# Side-chain substitutions at a nanobody interface with glutaredoxin

The target was glutaredoxin from Halolactibacillus.

Target sequence: MMRRGSELVLYTRPLCGDCQQAKAYLNDLNIAYKQKNVEDHQQVEAELVTITGSKIVPAFVFYKKGLFGNSKVTKTFIGFHTNKKVIDARLSDLKNN

Starting nanobody, numbered sequentially along the chain: QVQLVESGGGLVQAGGSLRLSCTASGRISDIDAMAWFRQAPGKEREFLATVRWSSGSTYYMDSVKGRFTISRDKGKNTVYLQMDSLKPEDTAVYYCTAIKLSRGFKFYWGQGTQVTVSS

Folding the sequences together gives this model.
């Protein structure tokens, strides 16, 4: 379980093997996250591109909710396999409030 | 809290060009990007292109890449869509949107401008 106010959104596409591995990894760690499939709605792809500058998935987007419902993106990683070590480290840090 | 006004739509023959404009007003200091979507009759709204507000970096969907150019003028709070080599399939209502990330993922929409491309 991550620090209070910290949230994770995972952007995915259908038929994306790295996306499936990312989901399995998060589920095995019992990490709460929101999944957004960019093919569900064109607005989701616009959202991904605005945040990360690319359409590449899986994209891990960490954010923190503040007072009054404000939220801020704190870190992004594009790709799971290529970023696993740094994702591991960040999740470990967020788990230990 | 953001108002968007599109202009520049109209009737044009296939192969022709149009330039759409969209001006933002209201609480606009924290806009992260502006974008263009379109909706043809009987179809879902389609994302076309976006521009990051601070950097000017652009992104295009494959369906319009090479034919459409998005740009912005920060001083006028205006985004443009230059549409070249227009086809009848580009006939749609074109919507401007402003995107804010500071309060979740919030999209603000204009009322749209009609573009009709005749064969």
């Amino acid at each position: 379980m991550m620090r209070r106010g910290s949230e994770l959104v995972l952007y995915t596409r259908p038929l994306c093997g790295d996306c499936q591995q990312a989901k399995a990894y998060l589920n095995d760690l019992n990490i709460a996250y929101k999944q957004k499939n960019v093919e569900d709605h064109q607005q989701v792809e616009a959202e991904l591109v605005t945040i990360t500058g690319s359409k590449i998935v899986p994209a891990f987007v960490f954010y923190k909710k503040g007072l009054f419902g404000n939220s801020k993106v704190t870190k992004t990683f594009i790709g799971f396999h290529t970023n696993k070590k740094v994702i591991d480290a960040r999740l470990s840090d967020l788990k230990n409030n | 809290q953001v108002q968007l006004v599109e202009s520049g739509g109209g009737l044009v023959q296939a192969g022709g060009s149009l330039r759409l404009s969209c001006t933002a007003s209201g609480r606009i200091s924290d806009i992260d990007a502006m974008a263009w979507f379109r909706q043809a009759p009987g179809k879902e709204r389609e994302f076309l292109a976006t521009v990051r507000w601070s950097s000017g970096s652009t992104y295009y969907m494959d369906s319009v890449k090479g034919r459409f150019t998005i740009s912005r003028d920060k001083g006028k709070n205006t985004v443009y869509l230059q549409m070249d080599s227009l086809k009848p399939e580009d006939t749609a209502v074109y919507y401007c949107t402003a995107i804010k990330l500071s309060r979740g993922f919030k999209f603000y929409w204009g009322q749209g401008t009609q573009v009709t491309v005749s064969s």

All structures and binding outcomes described here were computed by a predictive model, and none was measured.

## CDR3 and CDR2 along the target helix

The first candidate introduced I31->V/F105->T into the binder. I31, in CDR1, had no stable target contact, while F105, in CDR3, lay against the target's helical residues E47 and I51. The pair was predicted to be advantageous and was carried forward. V31 stayed out of contact, whereas T105 hydrogen-bonded to target E47, and the backbone of binder S102 gained a bond to target Y63. A small hydroxyl-bearing side chain plausibly suited the glutamate better than a phenyl ring did.

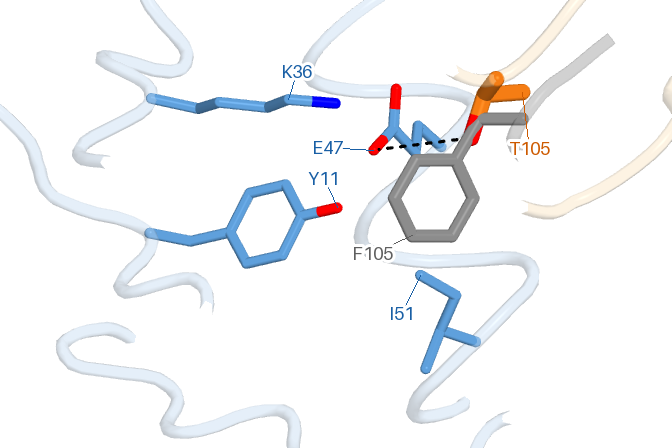
F105->T near target E47 and I51, with the old side chain gray, the new one orange and target residues blue. Dashes in these pictures mark polar contacts in a single prediction; the text goes by what most predictions agree on, which may be fewer bonds.

Y59->D/F107->I replaced two binder aromatics: Y59 in CDR2, which covered target V49, G53 and S54, and F107 in CDR3, which met target Q43 and A46. This candidate was far inferior by the score to the best design so far. It could not be placed reliably on the target, so no contacts explained the loss.

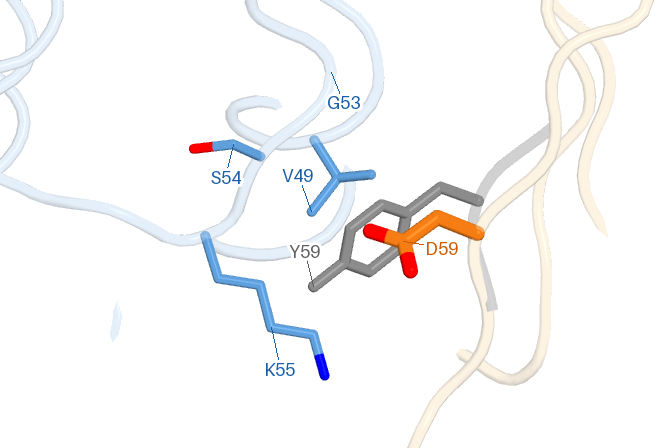
Y59->D beside target V49, G53, S54 and K55.

Y59->I/S102->R changed the same tyrosine and the CDR3 serine bonded to target Y63. The modelled interaction got weaker. I59 reached target V49 and G53 but not S54, and R102 kept the backbone bond while touching target S71. Hydrogen bonds from binder R103 to target K36 and binder T105 to target E47 disappeared, suggesting a disturbed loop.

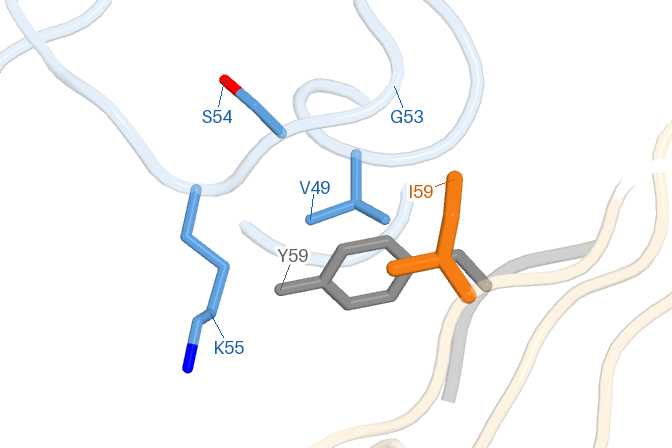
Y59->I with target V49, G53, S54 and K55.

In Y59->W/F107->Y, the binder rings facing target V49 and Q43 were exchanged for other aromatics. This was expected to hurt considerably. W59 touched target K55 in place of S54, and Y107 hydrogen-bonded to target E47 and the Q43 backbone but left A46. The contacts did not explain so large a loss, although the bulkier indole may have fitted poorly.

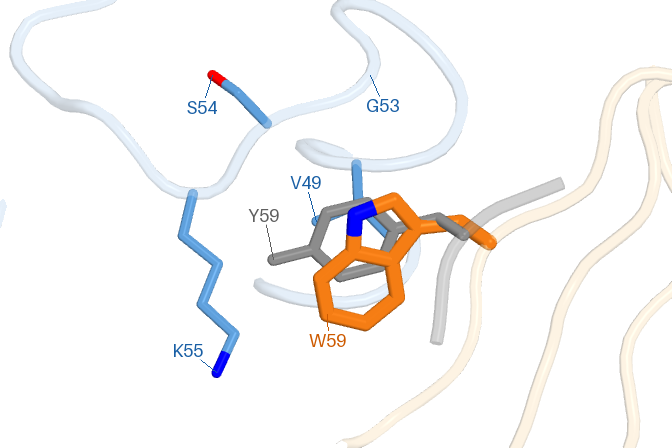
Y59->W near target V49, G53, S54 and K55.

## CDR3 between the target strands and helix

R103->F/F107->Y paired the same substitution beside target Q43 with removal of a CDR3 arginine. R103 had formed a salt bridge with target E7, lain against target K34 and bonded through its backbone to target K36. The pair was predicted to be tolerated, with no clear gain, and was not retained. F103 contacted target E7, V9, K34 and Y63, with a backbone bond to K34, and Y107 bonded as before. Nonpolar packing may have offset the lost salt bridge, and W59 became the likelier cause of the preceding loss.

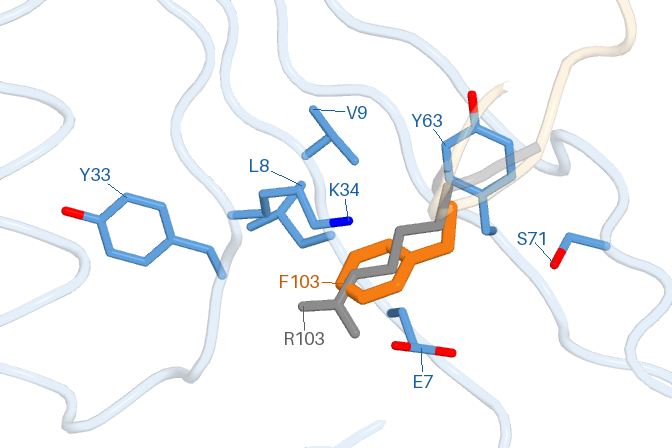
R103->F among target E7, V9, K34 and Y63.

S102->N altered only the binder serine whose backbone bonded to target Y63. It was predicted to be damaging. N102 lost that bond and merely grazed target N70 and S71, while binder R103 stopped packing against target E7. The larger amide apparently shifted the loop away from the strands.

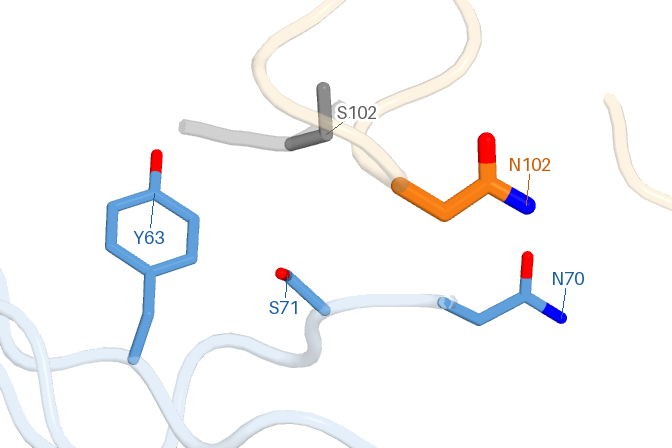
S102->N beside target Y63, N70 and S71.

L101->S/S102->G changed that serine together with binder L101, which rested on target T50 and I51. The candidate was far inferior by the score, and no dependable binding arrangement emerged. Losing a hydrophobic contact while adding a flexible glycine may have loosened the loop.

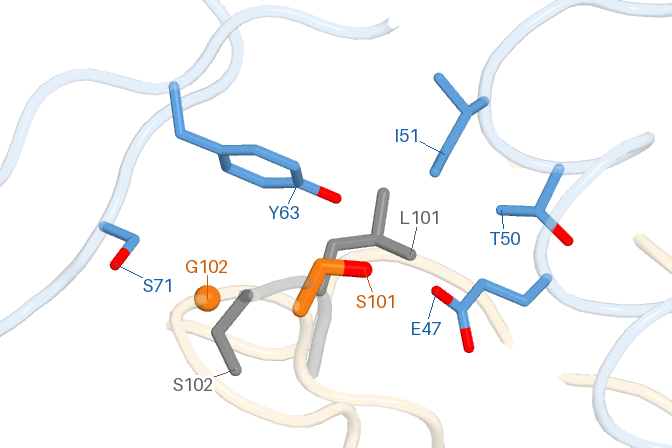
L101->S/S102->G laid onto the earlier design's pose, near target T50, I51 and Y63.

L101->I/S102->T put branched relatives at these two positions, facing target T50, I51 and Y63. The modelled interaction was essentially unchanged, and the pair was not adopted. Both residues kept their predecessors' contacts, which probably explained the tolerance, although hydrogen bonds to target K36 and E47 were lost elsewhere.

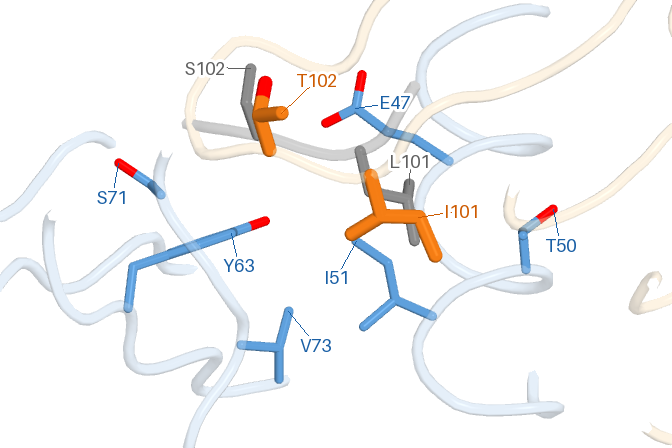
L101->I/S102->T with target T50, I51 and Y63.

Next, S102->N/F107->I changed the binder residues contacting target Y63 and target Q43 and A46, respectively. It was expected to hurt greatly. N102 again only brushed the target, I107 reached target Q43 alone, and binder R103 lost its salt bridge. Since S102->N alone cost less, removing the ring probably added to the damage.

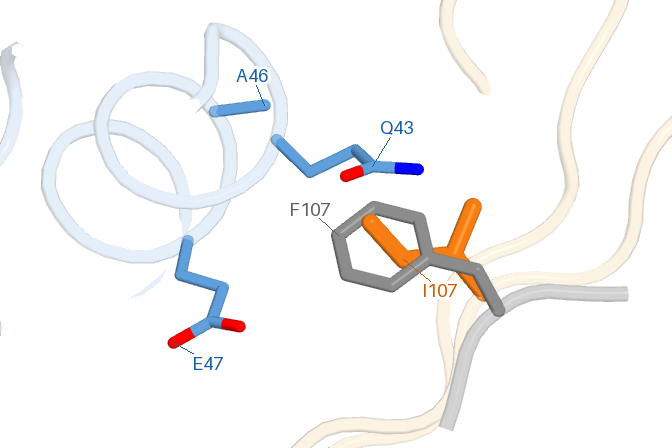
F107->I beside target Q43, A46 and E47.

R103->H/T105->L replaced the binder's salt-bridging partner for target E7 and its hydrogen-bonding partner for target E47. The modelled interaction became much weaker. H103 made only glancing contact with target N70 and S71, L105 touched E47 without bonding, and binder S102 lost its bond to target Y63. The loop seemed to have shed several polar anchors at once.

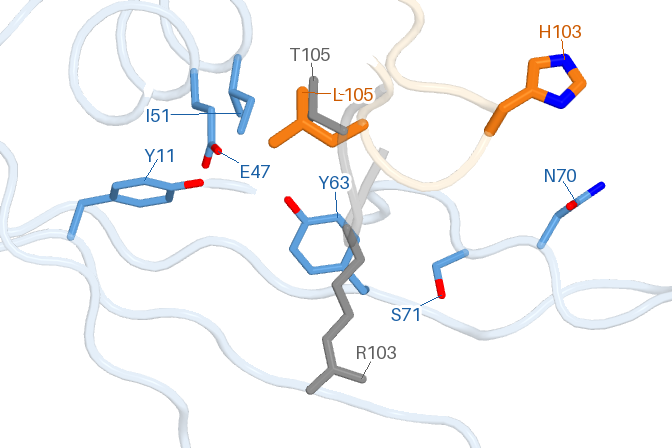
R103->H/T105->L near target E47, N70 and S71, with the old binder laid onto the new pose.

T105->I changed only the binder threonine bonded to target E47. The result was inferior by the score. I105 lay against target E47 and I51, as the original phenylalanine had, and the bond from binder S102 to target Y63 vanished. Isoleucine shares threonine's branching, so the hydroxyl or the smaller size probably mattered here.

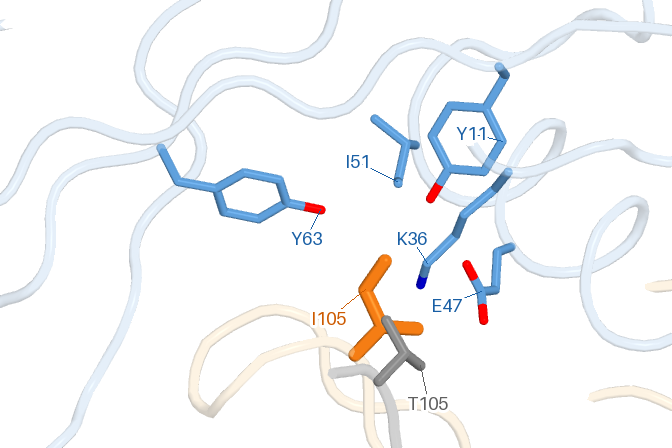
T105->I among target K36, E47, I51 and Y63.

S102->Q/F107->N placed amides at the binder positions that had met target Y63, Q43 and A46. It was predicted to be severely damaging. The binder's placement was too uncertain to interpret, though the outcome resembled that of S102->N/F107->I.

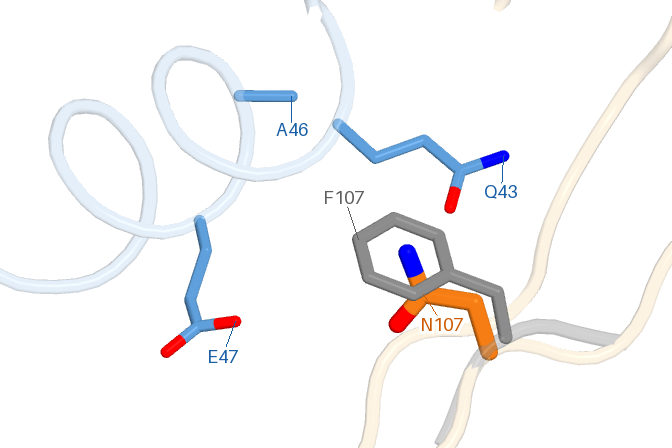
F107->N near target Q43, A46 and E47.

R103->T/F107->V shortened both the binder arginine paired with target E7 and the phenylalanine on the target helix. The modelled interaction weakened sharply. T103 still hydrogen-bonded to target E7 and K36, but V107 scarcely reached target Q43, and binder framework residue F37 lost target A46. Reduced packing on the helix was the likelier cause, although neither substitution was isolated.

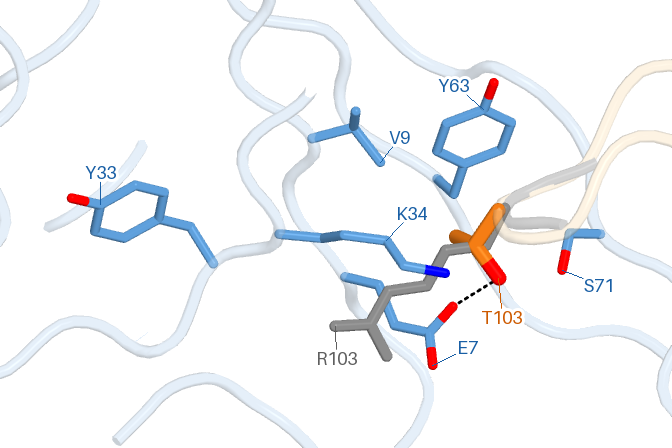
R103->T with target E7, V9, K34 and Y63.

I28->T/R103->P combined a CDR1 position lacking steady target contact with another replacement of the salt-bridging arginine. This candidate was far superior by the score and became the best design so far. T28 made no lasting contact. P103 sat against target E7 and Y63 and formed backbone hydrogen bonds to both target K34 and K36, while binder F107 lost target A46. Proline may have held the loop in a shape suited to the strands, though a contribution from T28 could not be excluded.

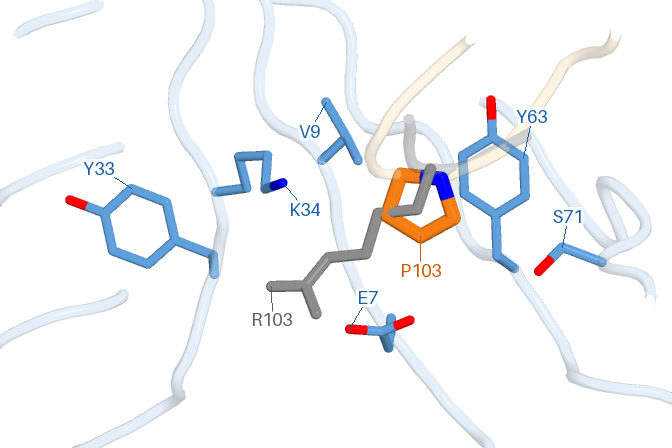
R103->P among target E7, V9, K34 and Y63.

## Packing on either side of the CDR3 tip

On this new background, S102->K/F107->T replaced the binder residues contacting target Y63 and Q43. It was expected to hurt substantially. K102 lost the backbone bond and only skimmed target K36, Y63 and S71, and T107 had no steady partner. Two anchors thus appeared to have gone together.

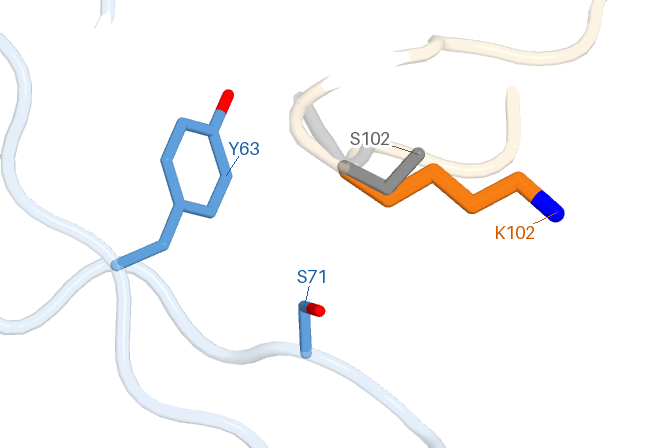
S102->K beside target Y63 and S71.

Y59->F/L101->A trimmed binder Y59, then lying on target V49 and G53, and binder L101, lying on target I51. The pair was predicted to be strongly damaging. F59 exchanged target G53 for S54 and K55, A101 still touched target I51, and binder R52 no longer packed against target T50. Either the missing hydroxyl or the smaller hydrophobic surface could have been responsible.

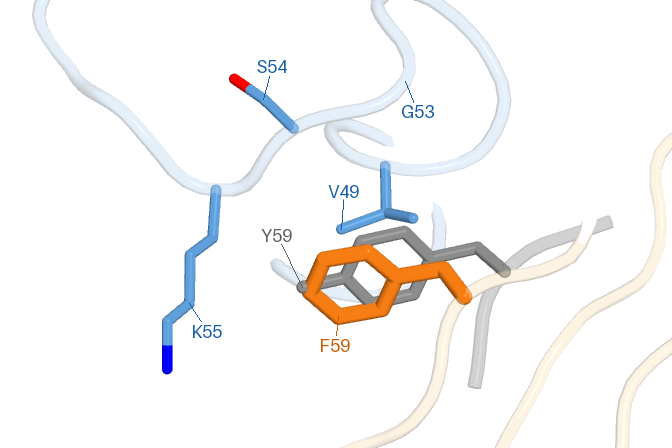
Y59->F near target V49, G53, S54 and K55.

## The CDR3 tip and the target lysines

G104->D added a side chain to a binder glycine that had only marginal contact with target K34 and K36. The modelled interaction got stronger, and the substitution was carried forward. D104 formed a salt bridge with target K34 while the other contacts stayed the same, pointing to charge complementarity as the reason.

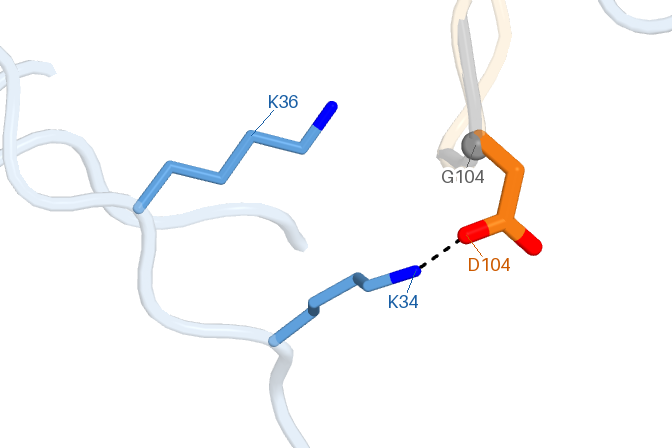
G104->D beside target K34 and K36.

V31->I/D104->G restored two starting binder residues, replacing the non-contacting valine and the aspartate paired with target K34. By the score it was inferior to the best design so far. I31 had no steady partner and G104 hardly reached the target lysines, so the lost salt bridge was the simplest explanation.

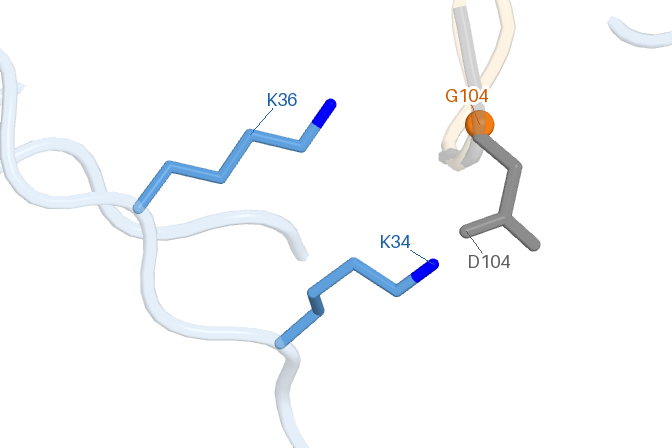
D104->G with target K34 and K36.

L101->V/D104->L changed the binder's contact with target I51 along with that same aspartate. It was expected to hurt markedly. V101 touched target I51 and Y63, but L104 only brushed target K34 and K36, and binder T50 and R52 both lost packing against target T50. The missing charge and the rearranged CDR2 contacts may each have contributed.

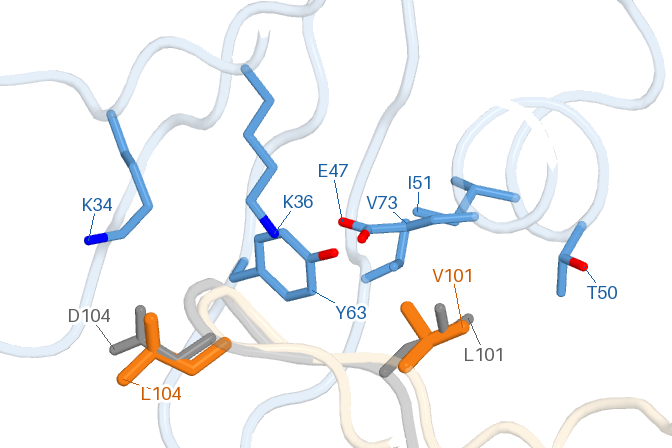
L101->V/D104->L near target K34, K36, I51 and Y63.

## The complete interface

The best design overall carried I28->T/I31->V/R103->P/G104->D/F105->T. It was far superior to the starting nanobody by the score, and its interface was predicted with confidence.

Final sequence: QVQLVESGGGLVQAGGSLRLSCTASGRTSDVDAMAWFRQAPGKEREFLATVRWSSGSTYYMDSVKGRFTISRDKGKNTVYLQMDSLKPEDTAVYYCTAIKLSPDTKFYWGQGTQVTVSS

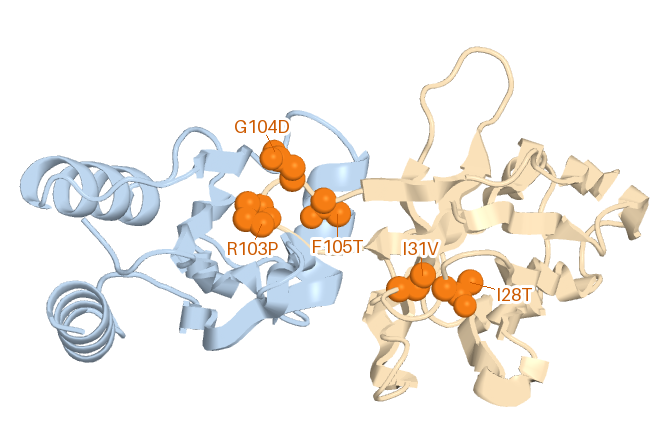
The final complex, with the target pale blue, the binder pale orange and side chains differing from the start as orange spheres.

The predictions favored a binder that covered the target helix while its CDR3 engaged the strands. Binder F37, F47, T50, R52 and W109 contacted the helix but were never varied. Beside them, the preferred binder residues were tyrosine at 59, leucine or the similarly sized isoleucine at 101, and phenylalanine or tyrosine at 107. The loop tip did best with serine or threonine at 102, preserving the backbone bond to target Y63, proline at 103 against the strands, aspartate at 104 facing target K34, and threonine at 105 bonding to target E47. The CDR1 substitutions made no steady contacts, and their separate value remained unknown.

The predictions disfavored candidates that replaced binder Y59, shrank 101, put larger polar side chains at 102, removed the charge at 104, made 105 bulky and hydrophobic, or took the ring from 107. Most of these changes came in pairs, so the clearest single-position evidence concerned 102, 104 and 105.